Scientist: The target is a Dabb family protein from Propionibacteriales, possibly just one domain of it: MTAPHQAQPPLQHIVLLKFPQALTATDDAEMRAMVAGWPDAIGSMDELHFGGDLTGERTRGYQYLMFTVFADADTLASYVAHPAHQEFVAWLDARGCERLAFDYYLDESTRFA

The starting minibinder is: GVRVRTKTFKVPGGVTVTVTAYYVVIGNRLRVLRIDVDTEVERPDEVTPRVGVVAVPVRNDPGRAIVAVLVRVYRGEEYTREFFQFELEN

A model of the two together, with the target as the first chain:
Amino acid sequence: MTAPHQAQPPLQHIVLLKFPQALTATDDAEMRAMVAGWPDAIGSMDELHFGGDLTGERTRGYQYLMFTVFADADTLASYVAHPAHQEFVAWLDARGCERLAFDYYLDESTRFA
Amino acid sequence: GVRVRTKTFKVPGGVTVTVTAYYVVIGNRLRVLRIDVDTEVERPDEVTPRVGVVAVPVRNDPGRAIVAVLVRVYRGEEYTREFFQFELEN
Repeated sequence: MTAPHQAQPPLQHIVLLKFPQALTATDDAEMRAMVAGWPDAIGSMDELHFGGDLTGERTRGYQYLMFTVFADADTLASYVAHPAHQEFVAWLDARGCERLAFDYYLDESTRFA
Repeated sequence: GVRVRTKTFKVPGGVTVTVTAYYVVIGNRLRVLRIDVDTEVERPDEVTPRVGVVAVPVRNDPGRAIVAVLVRVYRGEEYTREFFQFELEN
């Protein structure tokens, strides 16, 4: 007999964005509106936050943080492959955006509240 | 009290998007309370609109905000994109 397959814990996926020049107000607004549409267009995220740093003083040049939580690794993979996400990646690449990504599972060893 | 601003956009594919922002001004500071989006589609069996909307503050002018509207018009898995914006002010 084999043990039942255990469900994976939720996966936290954080990405910081660094543009070589500050975005114009129009580009900043467009970028935020692209992401604001993801809950409807993609519909696979448990959490989605996206914002700019308040001061820029402690970010080593990174200006934005995207905070996402996915139910599992398969849901994250679907998001990565989704056309609306790929559109965003292309939009970032066109503007020379560098990314720093950080992932971990949300379980009792990482989620304290 | 609460102020209301409504804008309607015509989008290719027979799509009309109406965006309504509800906001207040407290002192010289504007705060958006809610944004409602309504879509009308001439051929709903052919196209599906999906809308992202956000209010963004105007740099160095707390009495103004920009409402940014990103419309994706889907035909199956492929879509086209339209971007609109309008201001909220005291």

Colleague: All structures and binding outcomes here are computed predictions, and none has been measured.

Scientist: The first trial gives the binder isoleucine in place of Ala68 and histidine in place of Arg81. What happens?

Colleague: Ala68 rests against the target's Ala29, while Arg81 forms salt bridges with its Glu30 and Glu87. The pair is predicted to weaken binding greatly, leaving no reliable bound arrangement. Crowding or lost charge pairing could be responsible.

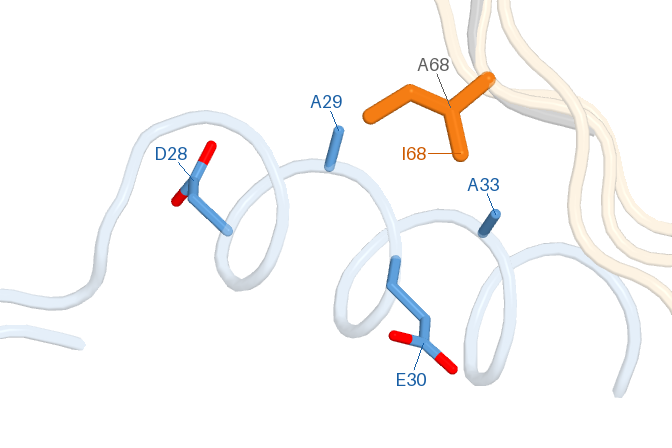
Isoleucine (orange) in place of Ala68 (gray), overlaid on the earlier pose near target Asp28, Ala29, Glu30 and Ala33 (blue). Only one of the repeated predictions is pictured each time, with dashes for its possible hydrogen bonds; some don't hold up in repeat predictions, and the text doesn't count them.

Scientist: What about serine in place of Val51, with alanine in place of Val54?

Colleague: On the binder's fourth strand, Val51 only grazes the target, whereas Val54 lies against target Arg32 and Ala33. Together these are expected to reduce affinity. Alanine keeps only the Arg32 contact, and binder Arg81 loses its bridge to Glu30. Thinner packing may matter, though neither substitution is tested alone.

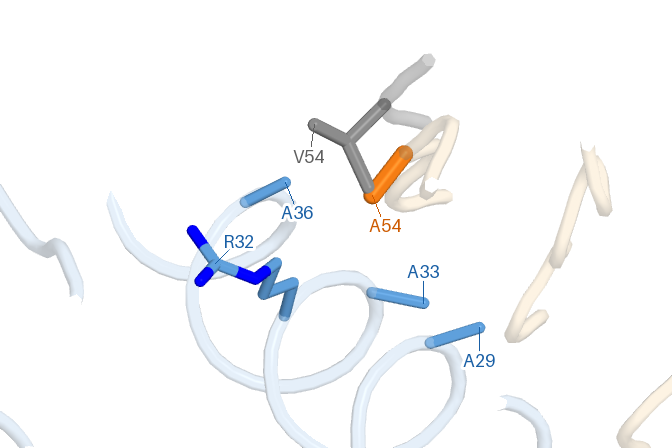
Alanine in place of Val54, near target Arg32 and Ala33.

Scientist: And asparagine in place of Phe83, on the sixth strand?

Colleague: That ring covers Ala29 and Glu30 on a target helix. The calculation strongly disfavors the substitution and finds no convincing pose. A small polar amide is probably a poor cover for this patch.

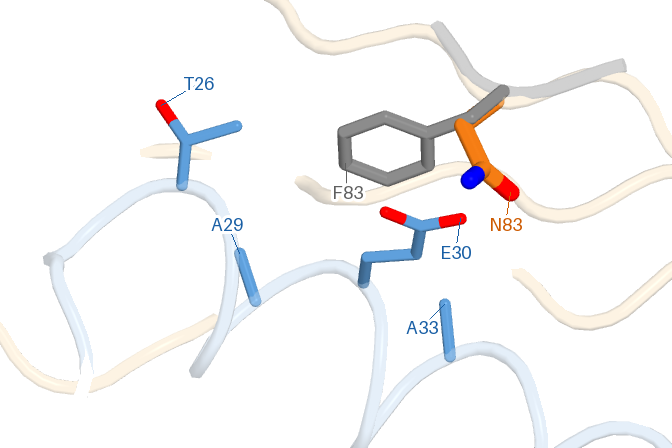
Asparagine in place of Phe83, overlaid on the earlier pose near target Ala29 and Glu30.

Scientist: Suppose it is leucine in place of Phe83.

Colleague: Against the same two residues, the predicted effect is negative, though milder. Leucine touches target Glu30 but loses Ala29, which binder Ile66 picks up. Hydrophobic character seems to help, without making up for the ring's breadth.

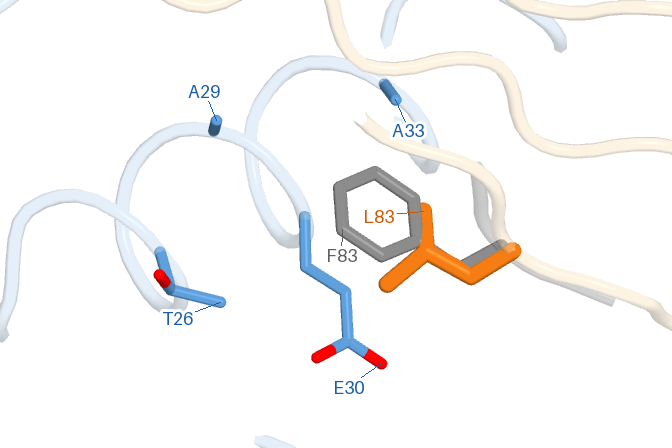
Leucine in place of Phe83, near target Ala29 and Glu30.

Scientist: How does valine in place of Gly52 fare, together with phenylalanine in place of Leu70?

Colleague: Gly52 skims the target's Ala33, Ala36 and Gly37, and Leu70 sits against its Ala33 and Met34. Affinity is expected to fall sharply, and no dependable complex emerges. Both substitutions add bulk where the helix runs close, so either might push the partners apart.

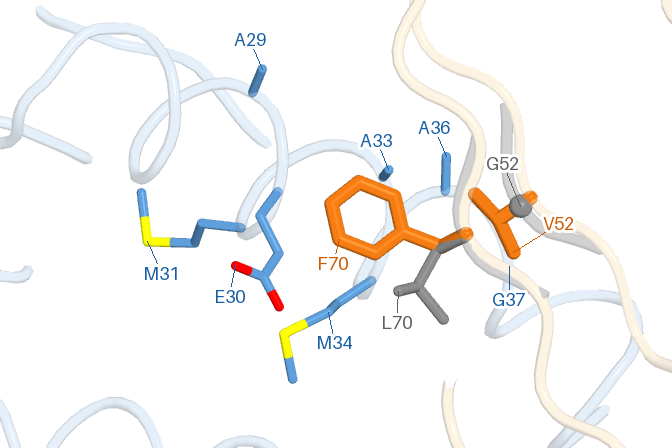
Phenylalanine in place of Leu70 and valine in place of Gly52, overlaid on the earlier pose near target Ala33, Met34 and Gly37.

Scientist: What does threonine in place of Arg50 do?

Colleague: Arg50 lies against target Asp40 and Ala41, making both a salt bridge and a backbone hydrogen bond with Asp40. Threonine is predicted to weaken binding. It keeps the packing but neither polar link, presumably because it is short and uncharged.

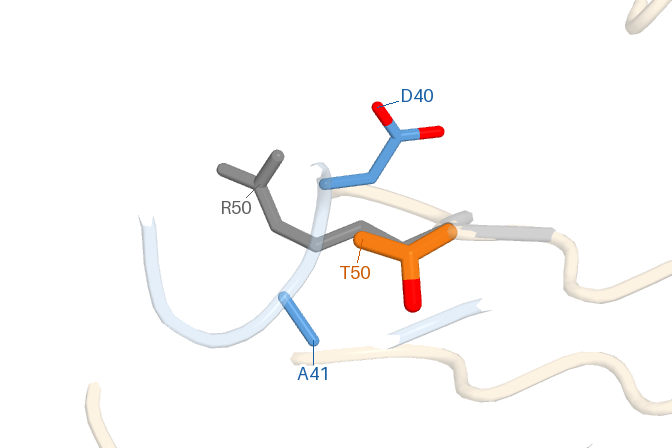
Threonine in place of Arg50, near target Asp40 and Ala41.

Scientist: And arginine in place of Tyr79?

Colleague: The tyrosine contacts Pro83 and Glu87 on another target helix, hydrogen bonding to the glutamate. The predicted effect is strongly negative, with no trustworthy pose. Arginine could in principle pair with Glu87, so the ring's shape may count for more than an added charge.

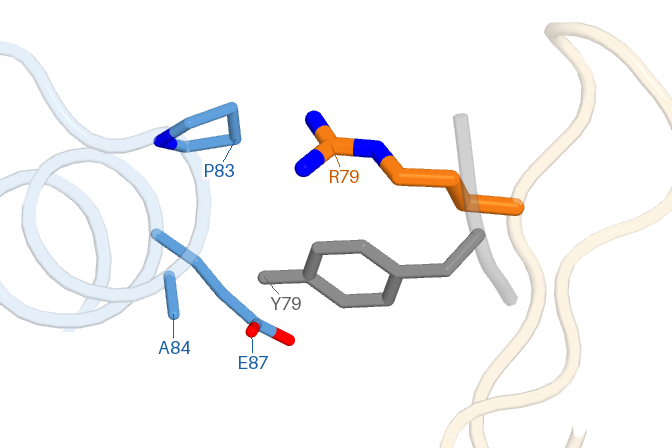
Arginine in place of Tyr79, near target Pro83, Ala84 and Glu87.

Scientist: Next comes phenylalanine in place of Ala65, with serine in place of Gln85.

Colleague: Ala65 has no steady target contact, and Gln85 just brushes target Thr26 and Ala29. The calculation favors the pair, which is carried forward into the best design so far. Neither new residue holds a contact, but binder Ile66 now meets target Ala25, and Phe83 meets Thr26. The benefit may be indirect and cannot be assigned to either substitution.

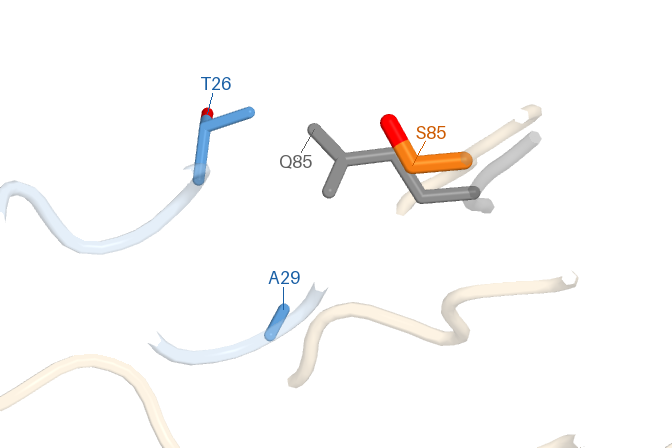
Serine in place of Gln85, near target Thr26 and Ala29.

Scientist: What about glutamate in place of the binder's Leu33?

Colleague: That leucine, on the third strand, makes no lasting contact with the target. The substitution is expected to enhance affinity and is kept. Glutamate makes no steady contact either, so the contacts do not explain the gain.

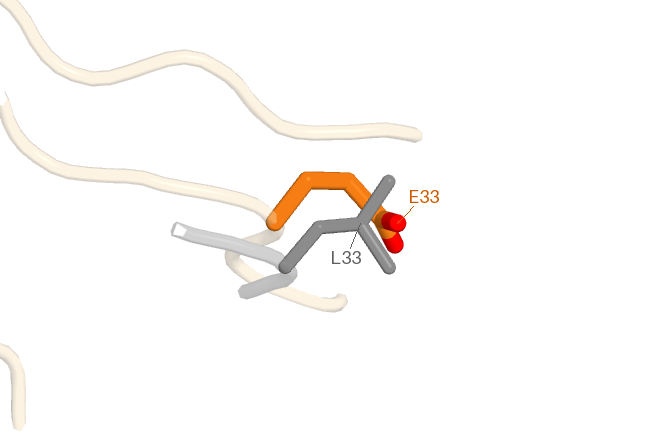
Glutamate in place of binder Leu33, with no target residue close enough to draw.

Scientist: On that design, how does glutamine in place of Phe83 do?

Colleague: The ring now rests on target Thr26 and Glu30. Binding is predicted to weaken greatly, and the pose becomes uncertain. As with asparagine, a polar amide seems unable to stand in for a broad nonpolar surface.

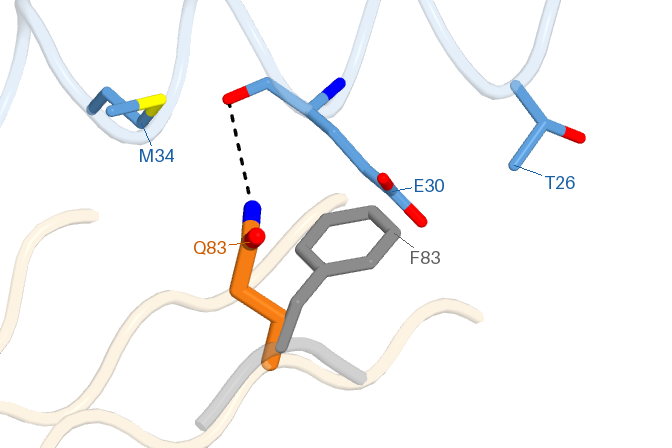
Glutamine in place of Phe83, near target Thr26, Glu30 and Met34.

Scientist: And isoleucine in place of Val56?

Colleague: Val56 sits against target Ala29 and Arg32. The calculation disfavors isoleucine. It touches the same residues, while binder Ile66 loses target Ala25 and Ala29, and Phe83 regains Ala29. The extra carbon apparently shifts nearby packing without finding a new partner.

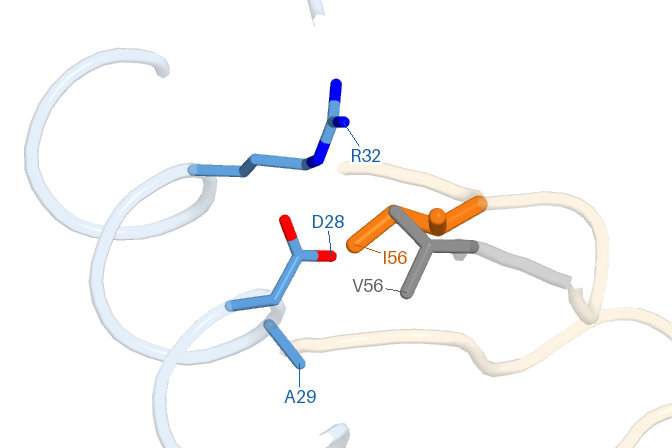
Isoleucine in place of Val56, near target Asp28, Ala29 and Arg32.

Scientist: What happens with phenylalanine in place of Arg81?

Colleague: Besides bridging target Glu30 and Glu87, the arginine lies against Met34 in this design. A large reduction in affinity is expected. Phenylalanine only leans on Glu87, which suggests that bulk cannot replace a positive charge between two acids.

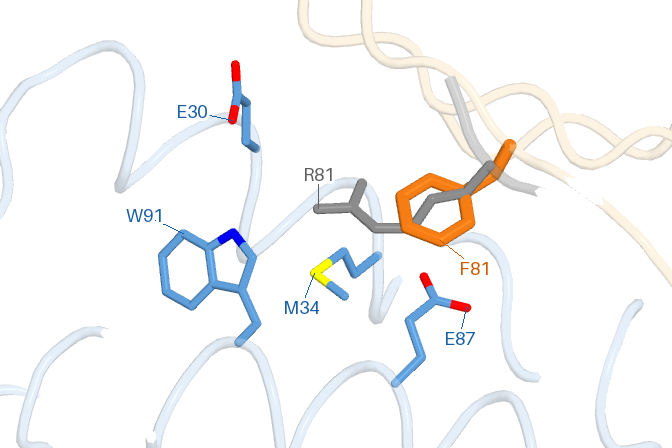
Phenylalanine in place of Arg81, near target Glu30, Met34, Glu87 and Trp91.

Scientist: And tyrosine in place of Arg72, on the fifth strand?

Colleague: Arg72 forms a salt bridge with target Glu87 and a hydrogen bond to the backbone of Met34. Here the predicted effect is strongly negative. Tyrosine touches Glu87 but makes neither link, and binder Arg50 and Tyr79 lose hydrogen bonds to the target backbone too. The arginine probably helps position this whole region.

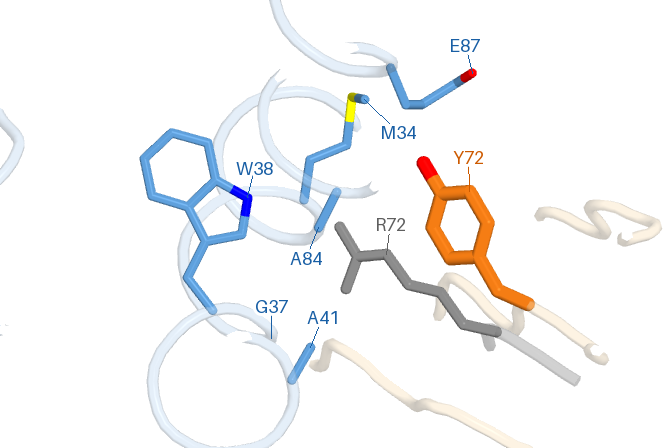
Tyrosine in place of Arg72, near target Met34, Trp38 and Glu87.

Scientist: How about glutamate in place of Arg81?

Colleague: That removes the partner of target Glu30 and Glu87 again. It is heavily disfavored by the calculation, with no credible bound pose. An acid would likely repel both, and every replacement tried here gives up arginine's dependable positive charge.

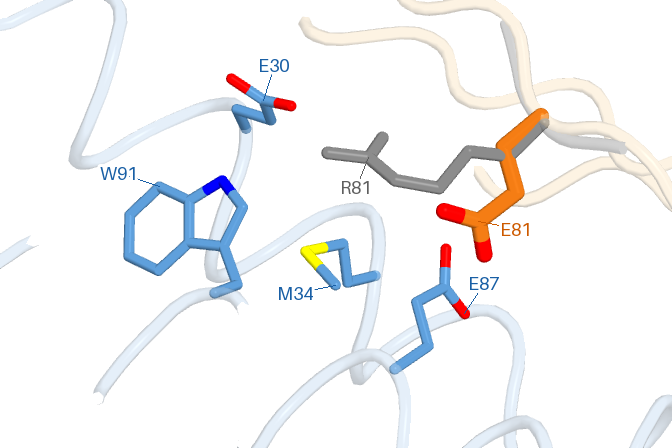
Glutamate in place of Arg81, overlaid on the earlier pose near target Glu30 and Glu87.

Scientist: Take lysine in place of Arg50, with threonine in place of Tyr79.

Colleague: Arg50 holds target Asp40, while Tyr79 now hydrogen bonds to Glu87 and the backbone of Pro83 and Ala84. The combination is predicted to weaken binding. Lysine preserves the arginine's contacts, whereas threonine has no steady ones. That points toward the missing tyrosine, although the trial does not separate the two.

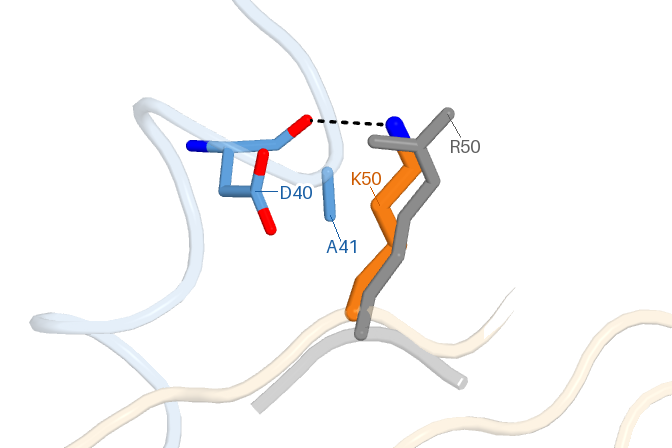
Lysine in place of Arg50, near target Asp40 and Ala41.

Scientist: What does tyrosine in place of Val56 do?

Colleague: The valine still touches target Ala29 and Arg32. The predicted effect is positive, and tyrosine joins the best design so far. It keeps both contacts and adds a hydrogen bond to target Asp28. Binder Ile66 loses its packing, while Phe83 gains target Ala29 and Ala33. Reaching a polar partner may be what sets tyrosine apart from isoleucine.

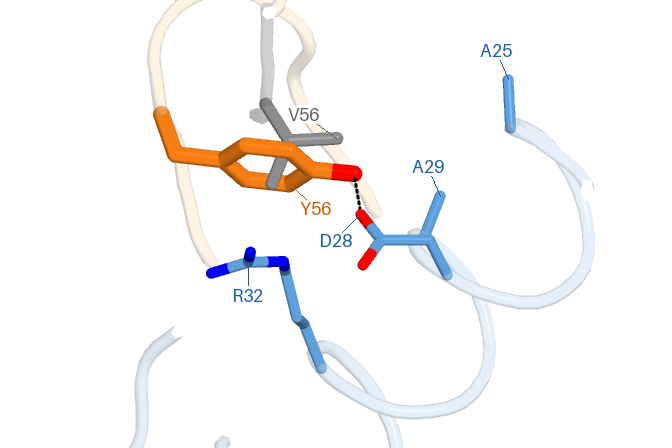
Tyrosine in place of Val56, near target Asp28, Ala29 and Arg32.

Scientist: And alanine in place of Gly52?

Colleague: The glycine lies just within reach of target Ala33, Ala36 and Gly37. Alanine is expected to reduce affinity greatly, even though it adds a contact with Ala36. Perhaps even a methyl group keeps the strand from settling against the helix, which would also fit the earlier trial containing valine.

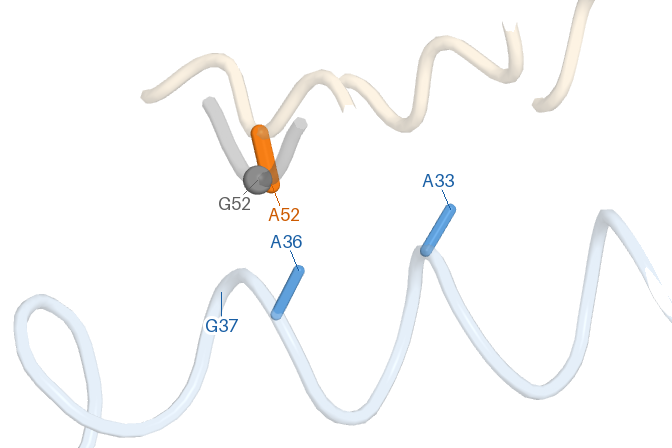
Alanine in place of Gly52, near target Ala33, Ala36 and Gly37.

Scientist: What about arginine in place of Tyr56, with leucine in place of Arg72?

Colleague: Tyr56 engages target Asp28, Ala29 and Arg32, and Arg72 links Met34 and Glu87. The calculation strongly disfavors this pair and gives no well-defined complex. Leucine cannot make Arg72's polar links, and the new arginine might be repelled by target Arg32, but their shares are unknown.

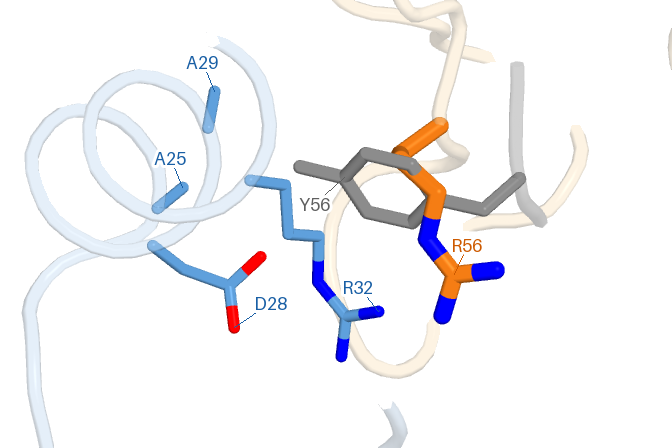
Arginine in place of Tyr56, near target Asp28, Ala29 and Arg32.

Scientist: And alanine in place of Leu70?

Colleague: Leucine covers target Ala33 and Met34. Shortening it is predicted to weaken binding. Alanine reaches only Ala33, and a new hydrogen bond from binder Arg59 to the backbone of target Asp53 does not compensate. The lost hydrophobic contact with Met34 is a plausible cause.

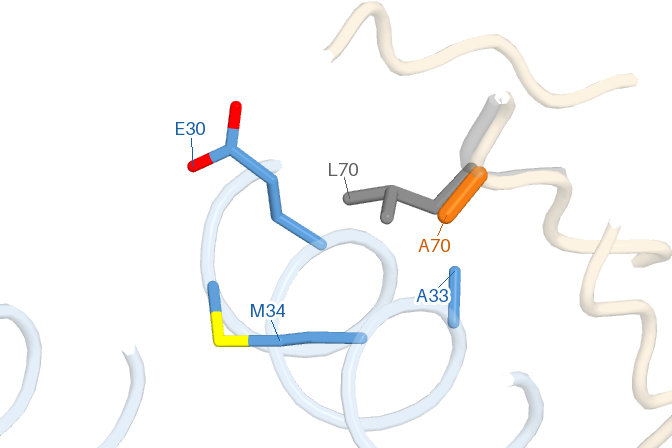
Alanine in place of Leu70, near target Glu30, Ala33 and Met34.

Scientist: Which design comes out best overall?

Colleague: The one with glutamate in place of Leu33, tyrosine in place of Val56, phenylalanine in place of Ala65 and serine in place of Gln85. It is predicted to bind far more strongly than the starting design, with a confidently modelled interface.

Its sequence is: GVRVRTKTFKVPGGVTVTVTAYYVVIGNRLRVERIDVDTEVERPDEVTPRVGVVAYPVRNDPGRFIVAVLVRVYRGEEYTREFFSFELEN

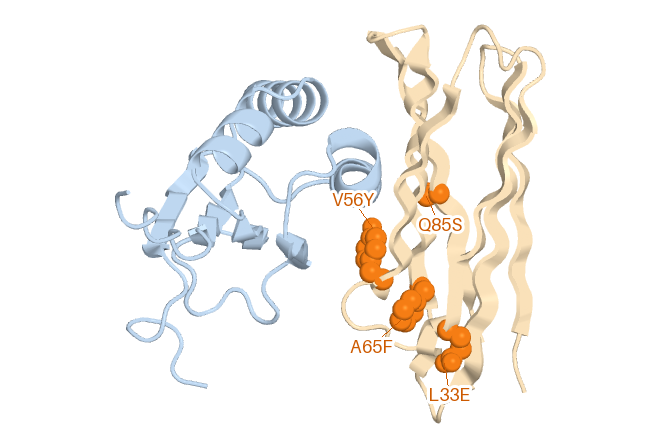
The final complex, with the target pale blue, the binder pale orange and the substituted side chains as orange spheres.

Scientist: So what does this target want from a binder?

Colleague: The predictions favor positive side chains facing its acids: binder Arg81 between target Glu30 and Glu87, Arg72 linking Glu87 to the Met34 backbone, and Arg50 at Asp40, where lysine makes the same contacts. They favor tyrosines that both pack and hydrogen bond, with binder Tyr56 at target Asp28 and Tyr79 at Glu87.

Along the target helix bearing Ala29, Ala33 and Met34, they favor closely fitted nonpolar residues: the binder's Phe83 ring, Leu70 and probably Val54 and Ala68, with glycine at position 52. They disfavor adding a side chain there, shrinking position 70, making position 83 smaller or polar, and removing the charges that face the target's acids.